# Nanobody variants against a DUF4936 protein

The target was a DUF4936 domain-containing protein from Rhodocyclales.

Target sequence: MAISETGRIHYFIYYRIRAGVDRDDAHANVRAMQAAIAARTRVAGRLMERRGDDATWMEIYESVADPAAFEATLNAETEAHRLADLIEPGSARHLERFVECA

Starting nanobody (numbered sequentially, not by an antibody scheme): EVQLVESGGGLVQPGGSLTLSCAASGFTFSTYDMAWYRQAPGKKRELVAFIRDGSPPTYMDSVKGRFTISRDNAKNSVYLQMNSLRAEDTAVYYCAALKIGRSGFSWGQGTLVTVSS

Predicted starting complex, target first:
Amino acid sequence: MAISETGRIHYFIYYRIRAGVDRDDAHANVRAMQAAIAARTRVAGRLMERRGDDATWMEIYESVADPAAFEATLNAETEAHRLADLIEPGSARHLERFVECA
Amino acid sequence: EVQLVESGGGLVQPGGSLTLSCAASGFTFSTYDMAWYRQAPGKKRELVAFIRDGSPPTYMDSVKGRFTISRDNAKNSVYLQMNSLRAEDTAVYYCAALKIGRSGFSWGQGTLVTVSS
């Protein structure tokens, strides 16, 4: 049975960048993590900043067919790249899962 | 301490080719992810290509099919083969190393690539 496009999971992950962290280095670090995820899962990531608040960033991963395998890799690479060191204390890395509207 | 030295940059015509090299020292090369980044004037530094042993390389969309990253662990080196060069590829190219399980990048000093008629 083929997996339909409406059953694929789209991930939207957002957080605030810690004050005092060099933003260019943080950006490079997140992009390297996303490259590692893409190498293992074939899911390319995007990185966006909120208009009007460039300390709020969003990682986007679209059209994931195998959520369990993808999330395992996402968690492992998030830890391996020490993303917690980039995130504002007391803030959270919020993860939202979406599917295409039927 | 990690040291990265890029070479191979220069002036090239559109449609031309260059090979960038990055010689690494001061660490166990095989335990690092390696990458090429580039920065054009007035723009943010952007990831061009990434390579981890045991995984296929990844590329930014605009260079797929034109650029190839490779590594030679015996020579502690990473390479970027750049073909079909375009004016928008003009930038300083930086080699980068990231140890798995540790934070922080090590950067080279950069090598300038200029694509111009």

All structures and binding effects described here were computed, and none was measured.

Design 1. Phe50→Met and Pro56→Met were made together in the binder's CDR2. Phe50 had rested on the target's helical Ala32, Ala35 and Ala36, while Pro56 had only grazed target Ala39. With both mutations, the binder was predicted to hold the target far less firmly, and the starting nanobody remained the best design so far. No reliable bound structure emerged. Losing the ring over the alanines may have mattered, but this design could not separate the two mutations.

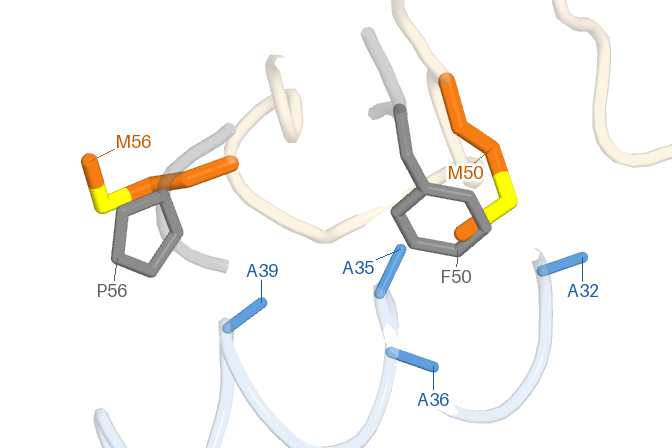
Phe50→Met and Pro56→Met beside target Ala32, Ala35, Ala36 and Ala39, with old side chains gray, new ones orange and target residues blue. Only one of the repeated predictions is pictured each time, with dashes for its possible hydrogen bonds; the text follows the consensus of the predictions, so the two can differ.

Design 2. Gly101→Asp changed a CDR3 residue whose backbone had hydrogen-bonded to the backbone of target Ala80. Modelling indicated impaired binding, and the mutation was dropped. Asp101 made no lasting contact with the target. Glycine allows backbone shapes that other residues disfavor, so adding a side chain may have pulled the loop out of position.

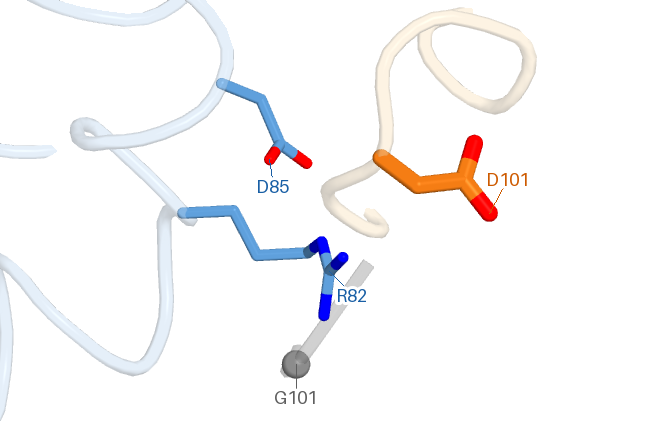
Gly101→Asp with target Arg82 and Asp85, the old binder overlaid on the new pose.

Design 3. Phe50→Leu, on its own, replaced the ring covering target Ala32, Ala35 and Ala36. The prediction was that binding would be severely compromised, so Phe50 stayed. The variant could not be placed on the target with confidence. Leucine is hydrophobic too, but probably covered the shallow alanine surface less well than a flat ring.

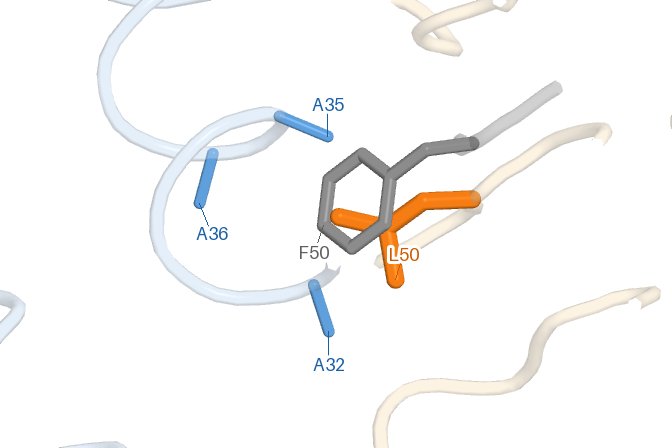
Phe50→Leu beside target Ala32, Ala35 and Ala36.

Design 4. Arg52→Lys altered a CDR2 residue that had formed a salt bridge with target Glu77 while lying near the like-charged target Arg40. With lysine, the binder's computed hold was much weaker, and Arg52 was retained. The new contacts were uncertain. Positive charge alone seemed insufficient, perhaps because lysine lacks arginine's reach and its forked hydrogen-bonding group.

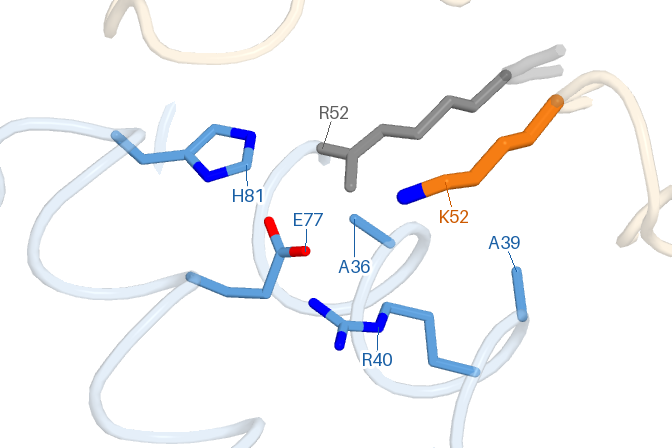
Arg52→Lys among target Ala36, Ala39, Arg40, Glu77 and His81.

Design 5. Phe50→Val put a small, branched side chain where the ring had met target Ala32, Ala35 and Ala36. The model reported greatly impaired binding, and the design was set aside. It gave no dependable pose, but valine was plausibly too short to span those alanines.

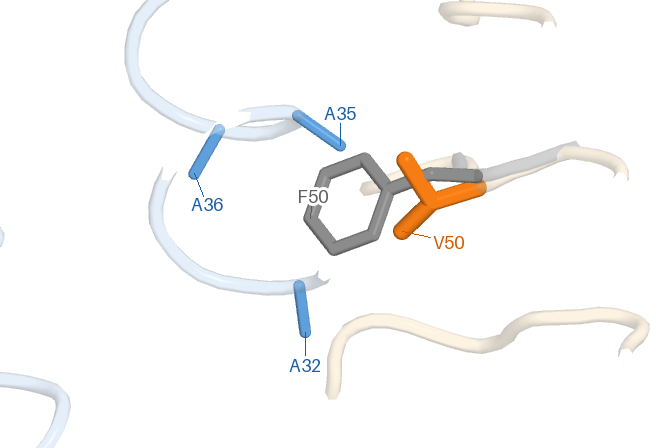
Phe50→Val overlaid on the earlier design's pose, with target Ala32, Ala35 and Ala36.

Design 6. Gly101→Lys added a long, positive side chain at the backbone link to target Ala80. Binding was expected to suffer badly, and glycine was kept. The binder's position was unresolved. Since both charges had now done poorly, the loss of glycine seemed a likelier cause than the sign of the charge.

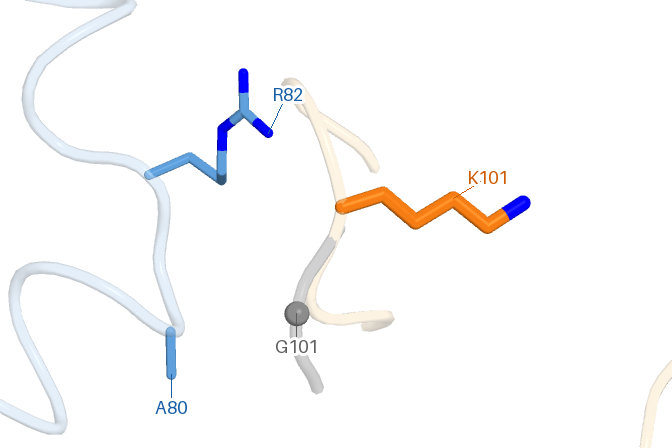
Gly101→Lys overlaid on the earlier design's pose, with target Ala80 and Arg82.

Design 7. Gly101→Leu placed a hydrophobic residue at the same hydrogen bond to target Ala80. With leucine, the modelled binder held the target less firmly, and the mutation was not kept. Leu101 only brushed target Arg82. Elsewhere, binder Lys44 lost its salt bridge to target Glu49, and target Ala32 lay against binder Leu98 instead of Phe105. These shifts suggested that disturbing the loop had reseated the nanobody.

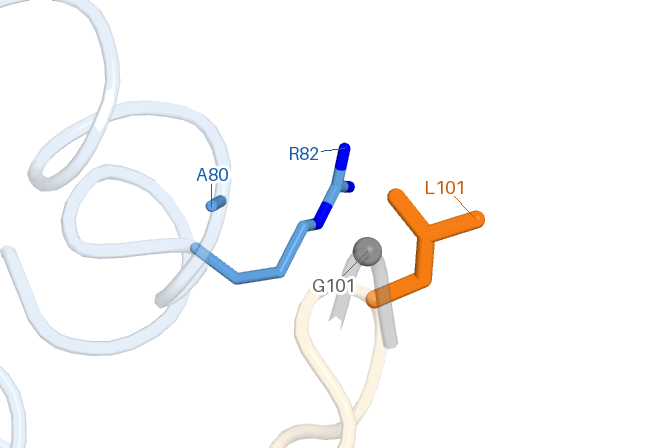
Gly101→Leu beside target Ala80 and Arg82.

Design 8. Asp33→Asn removed the charge from a CDR1 residue that had made only glancing contact with target His81. The calculation showed sharply impaired binding, so Asp33 remained. No trustworthy complex was obtained, and the faint original contact did not explain so large a loss.

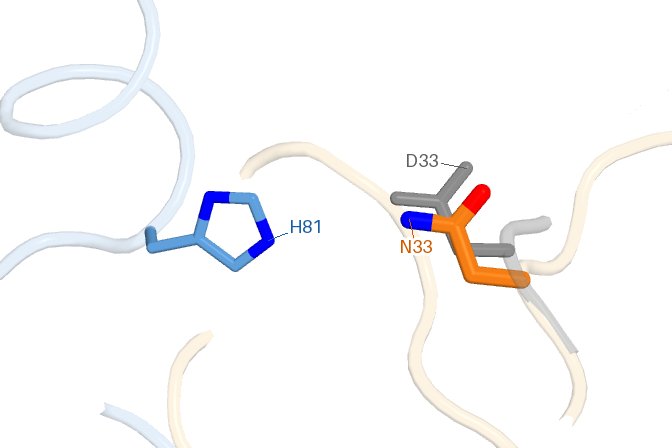
Asp33→Asn beside target His81.

Design 9. Arg52→Thr exchanged the salt-bridge partner of target Glu77 for a short, neutral residue. This was predicted to compromise binding heavily and was discarded. Although the pose was unclear, losing the bridge probably cost more than any relief from repulsion by target Arg40.

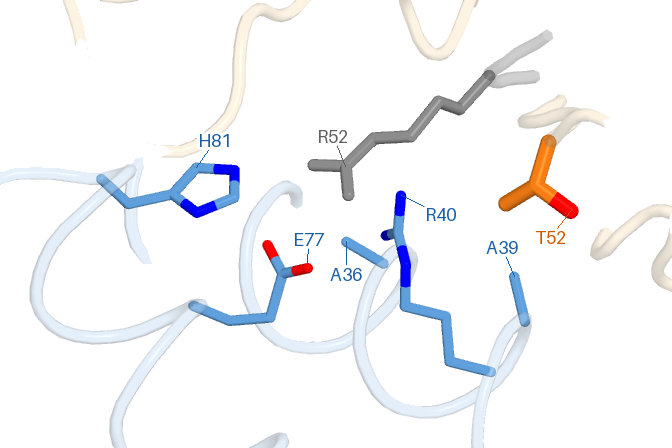
Arg52→Thr among target Ala36, Ala39, Arg40, Glu77 and His81.

Design 10. Gly101→Ile introduced a branched side chain where the backbone had bonded to target Ala80. With isoleucine, the predicted grip was looser, and the starting sequence stood. No well-defined binding mode appeared. Isoleucine restricts backbone angles, which may have disfavored the original loop shape.

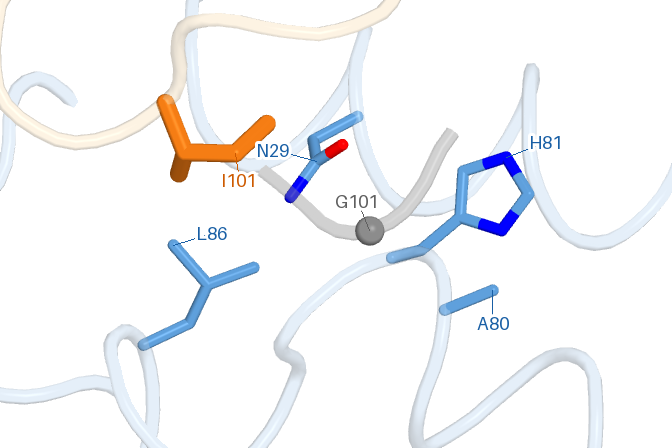
Gly101→Ile overlaid on the earlier design's pose, with target Asn29, Ala80, His81 and Leu86.

Design 11. Phe50→Ile swapped the ring on target Ala32, Ala35 and Ala36 for an aliphatic side chain. Modelled binding was strongly impaired, and the mutation was rejected. Its contacts could not be assigned. Together with leucine and valine, it suggested that this site needed the ring's size and shape as well as hydrophobicity.

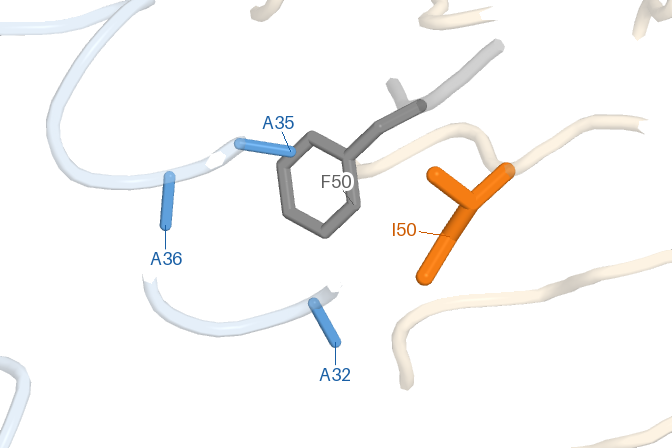
Phe50→Ile beside target Ala32, Ala35 and Ala36.

Design 12. Gly101→Val put a smaller branched residue at the link to target Ala80. The model indicated that binding would be much poorer, so Gly101 stayed. There was no convincing pose. A need for glycine's flexibility again fitted, though the contacts did not explain why valine fared worse than isoleucine.

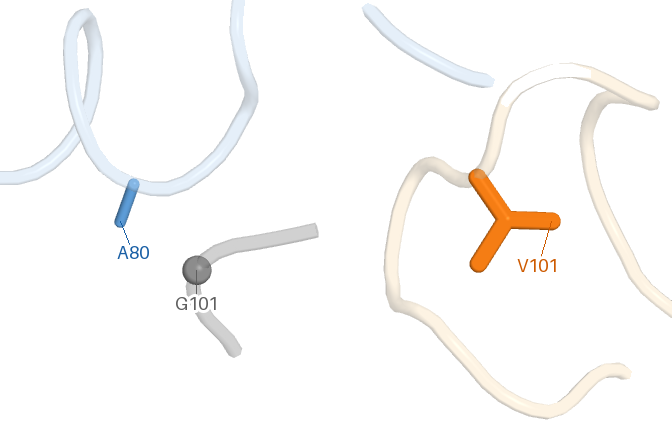
Gly101→Val overlaid on the earlier design's pose, with target Ala80.

Design 13. Asp33→Ile made the residue that had skimmed target His81 hydrophobic. With it, the binder was computed to hold on far less firmly, and it was not carried forward. The bound arrangement was uncertain. The large losses with both asparagine and isoleucine hinted that the carboxylate mattered, possibly by organizing nearby binder residues.

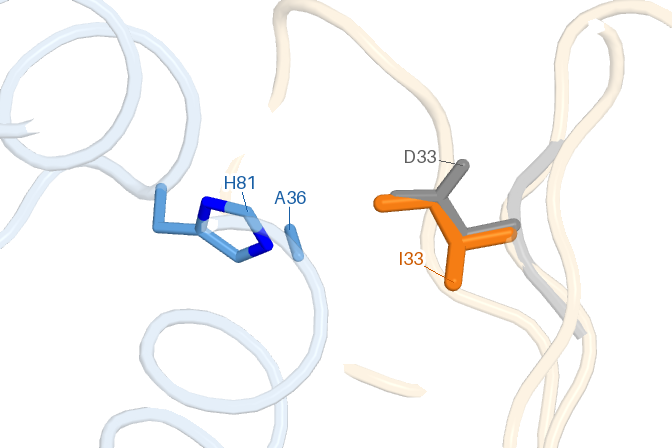
Asp33→Ile overlaid on the earlier design's pose, with target Ala36 and His81.

Design 14. Arg52→Leu was paired with Ile100→Leu in CDR3. Arg52 had bridged to target Glu77, and Ile100 had scarcely reached target Ala80. Modelling gave severely impaired binding, and neither mutation was kept. No reliable contacts could be read. Loss of the salt bridge was consistent with the other Arg52 variants, but the effect of Ile100→Leu was not isolated.

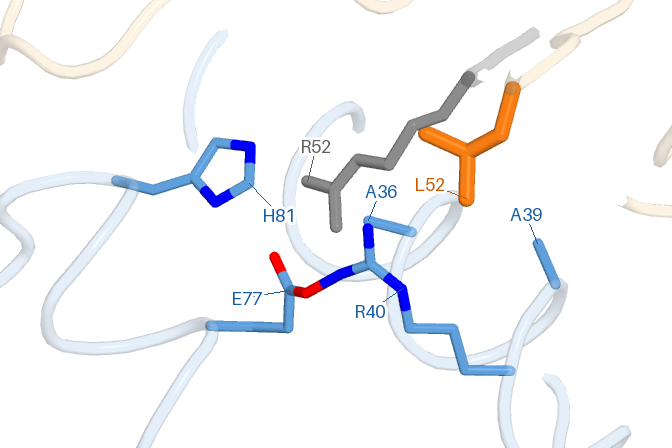
Arg52→Leu among target Ala36, Ala39, Arg40, Glu77 and His81.

Design 15. Thr58→Lys lengthened and charged a CDR2 residue that had sat against target Ala35. Binding was expected to be greatly compromised, leaving the starting nanobody as the best design so far. The model settled on no clear complex. Lysine probably fitted poorly against a nonpolar helix face, where its charge would be costly to bury.

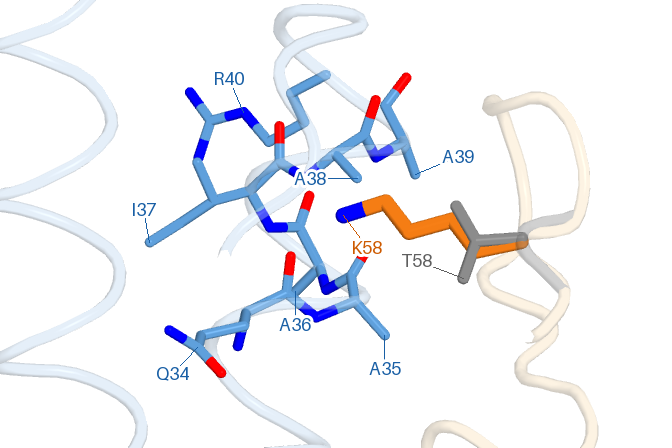
Thr58→Lys overlaid on the earlier design's pose, with target residues Gln34 through Arg40.

Design 16. Phe105→Leu replaced a CDR3 ring that had lain against target Ala28, Asn29 and Ala32. With leucine, the binder was predicted to hold the target more firmly, and this became the best design so far. Leu105 still contacted target Ala28 and Asn29 but no longer Ala32. The smaller side chain may have sat more comfortably against the helix, though the contacts alone did not explain the gain.

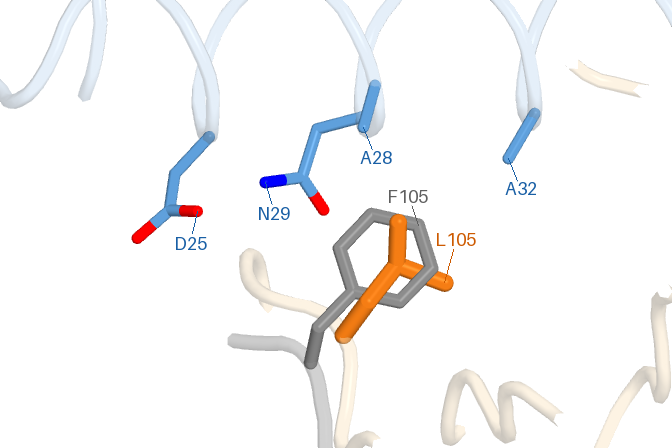
Phe105→Leu beside target Asp25, Ala28, Asn29 and Ala32.

Design 17. Leu98→Ile was added to the design carrying Leu105. In CDR3, Leu98 had leaned on target His81. The model reported greatly improved binding, making this the best design so far. Ile98 pressed against target Ala32 instead, and binder Ile100 gained close contact with target Ala80. Moving the side-chain branch nearer the backbone probably covered the alanine that Leu105 had left and seated the loop more snugly.

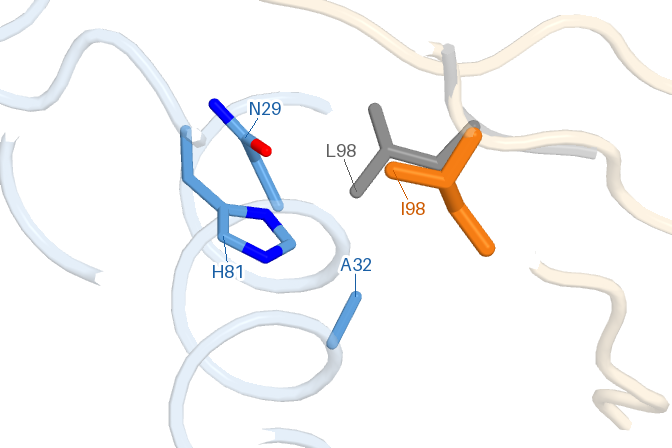
Leu98→Ile beside target Asn29, Ala32 and His81.

Design 18. Ser55→Tyr and Thr58→Val were made in CDR2 of the design carrying Ile98 and Leu105. There, Ser55 had lightly touched target Ala39 and Arg40, and Thr58 had rested on target Ala38 and Ala39. The prediction was that binding would improve, and both were kept. Tyr55 lay closely against target Ala39 and Arg40, and Val58 covered target Ala35, Ala38 and Ala39, although binder Ser103 lost a hydrogen bond to target Asp85. Broader nonpolar packing probably outweighed that loss, but neither mutation could be credited alone.

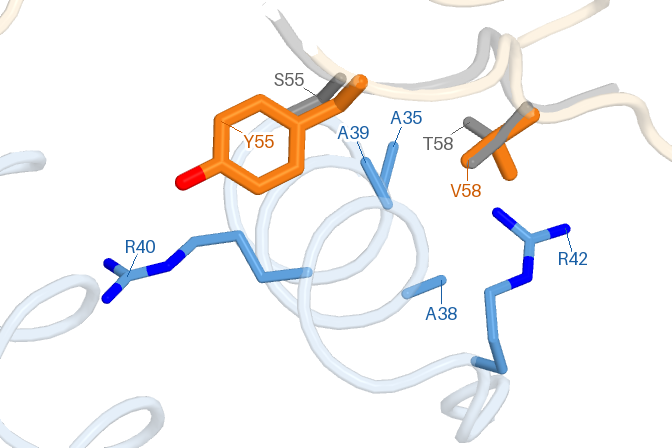
Ser55→Tyr and Thr58→Val beside target Ala35, Ala38, Ala39, Arg40 and Arg42.

Design 18 was the best overall. It carried Ser55→Tyr, Thr58→Val, Leu98→Ile and Phe105→Leu, had a confidently modelled interface, and was predicted to bind far better than the starting nanobody.

Final sequence: EVQLVESGGGLVQPGGSLTLSCAASGFTFSTYDMAWYRQAPGKKRELVAFIRDGYPPVYMDSVKGRFTISRDNAKNSVYLQMNSLRAEDTAVYYCAAIKIGRSGLSWGQGTLVTVSS

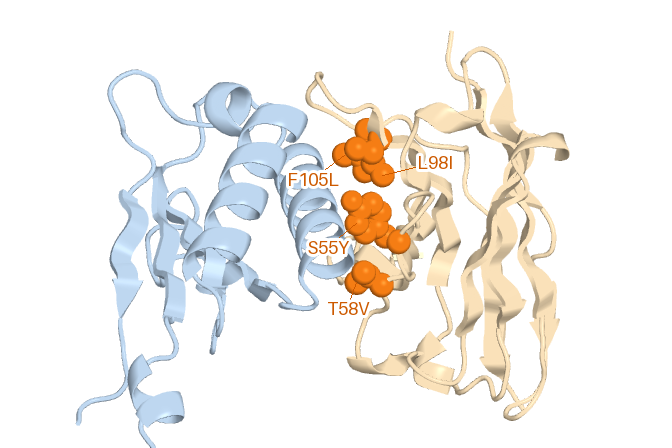
The final complex, with the target pale blue, the binder pale orange and side chains that differ from the start as orange spheres.

Overall, the predictions favored close-fitting, largely nonpolar cover along the target's alanine-rich helix. Binder Phe50 supplied a ring over target Ala35 and Ala36, with compact Val58 and aromatic Tyr55, favored as a pair, extending the cover to target Ala38, Ala39 and Arg40. Isoleucine was preferred at binder position 98, against target Ala32, and leucine at 105, against target Ala28 and Asn29. The framework contacts were never varied: binder Tyr37 and Trp107 on target Ala28, binder Leu47 on target Arg31 and Ala35, and binder Lys44 paired with target Glu49.

The predictions also favored keeping the binder's Arg52 for its salt bridge to target Glu77, Gly101 for its backbone bond to target Ala80, and Asp33 despite its minimal contact. They disfavored aliphatic replacements for Phe50, lysine at 58, every side chain tried at 101, and even the conservative Arg52→Lys and Asp33→Asn.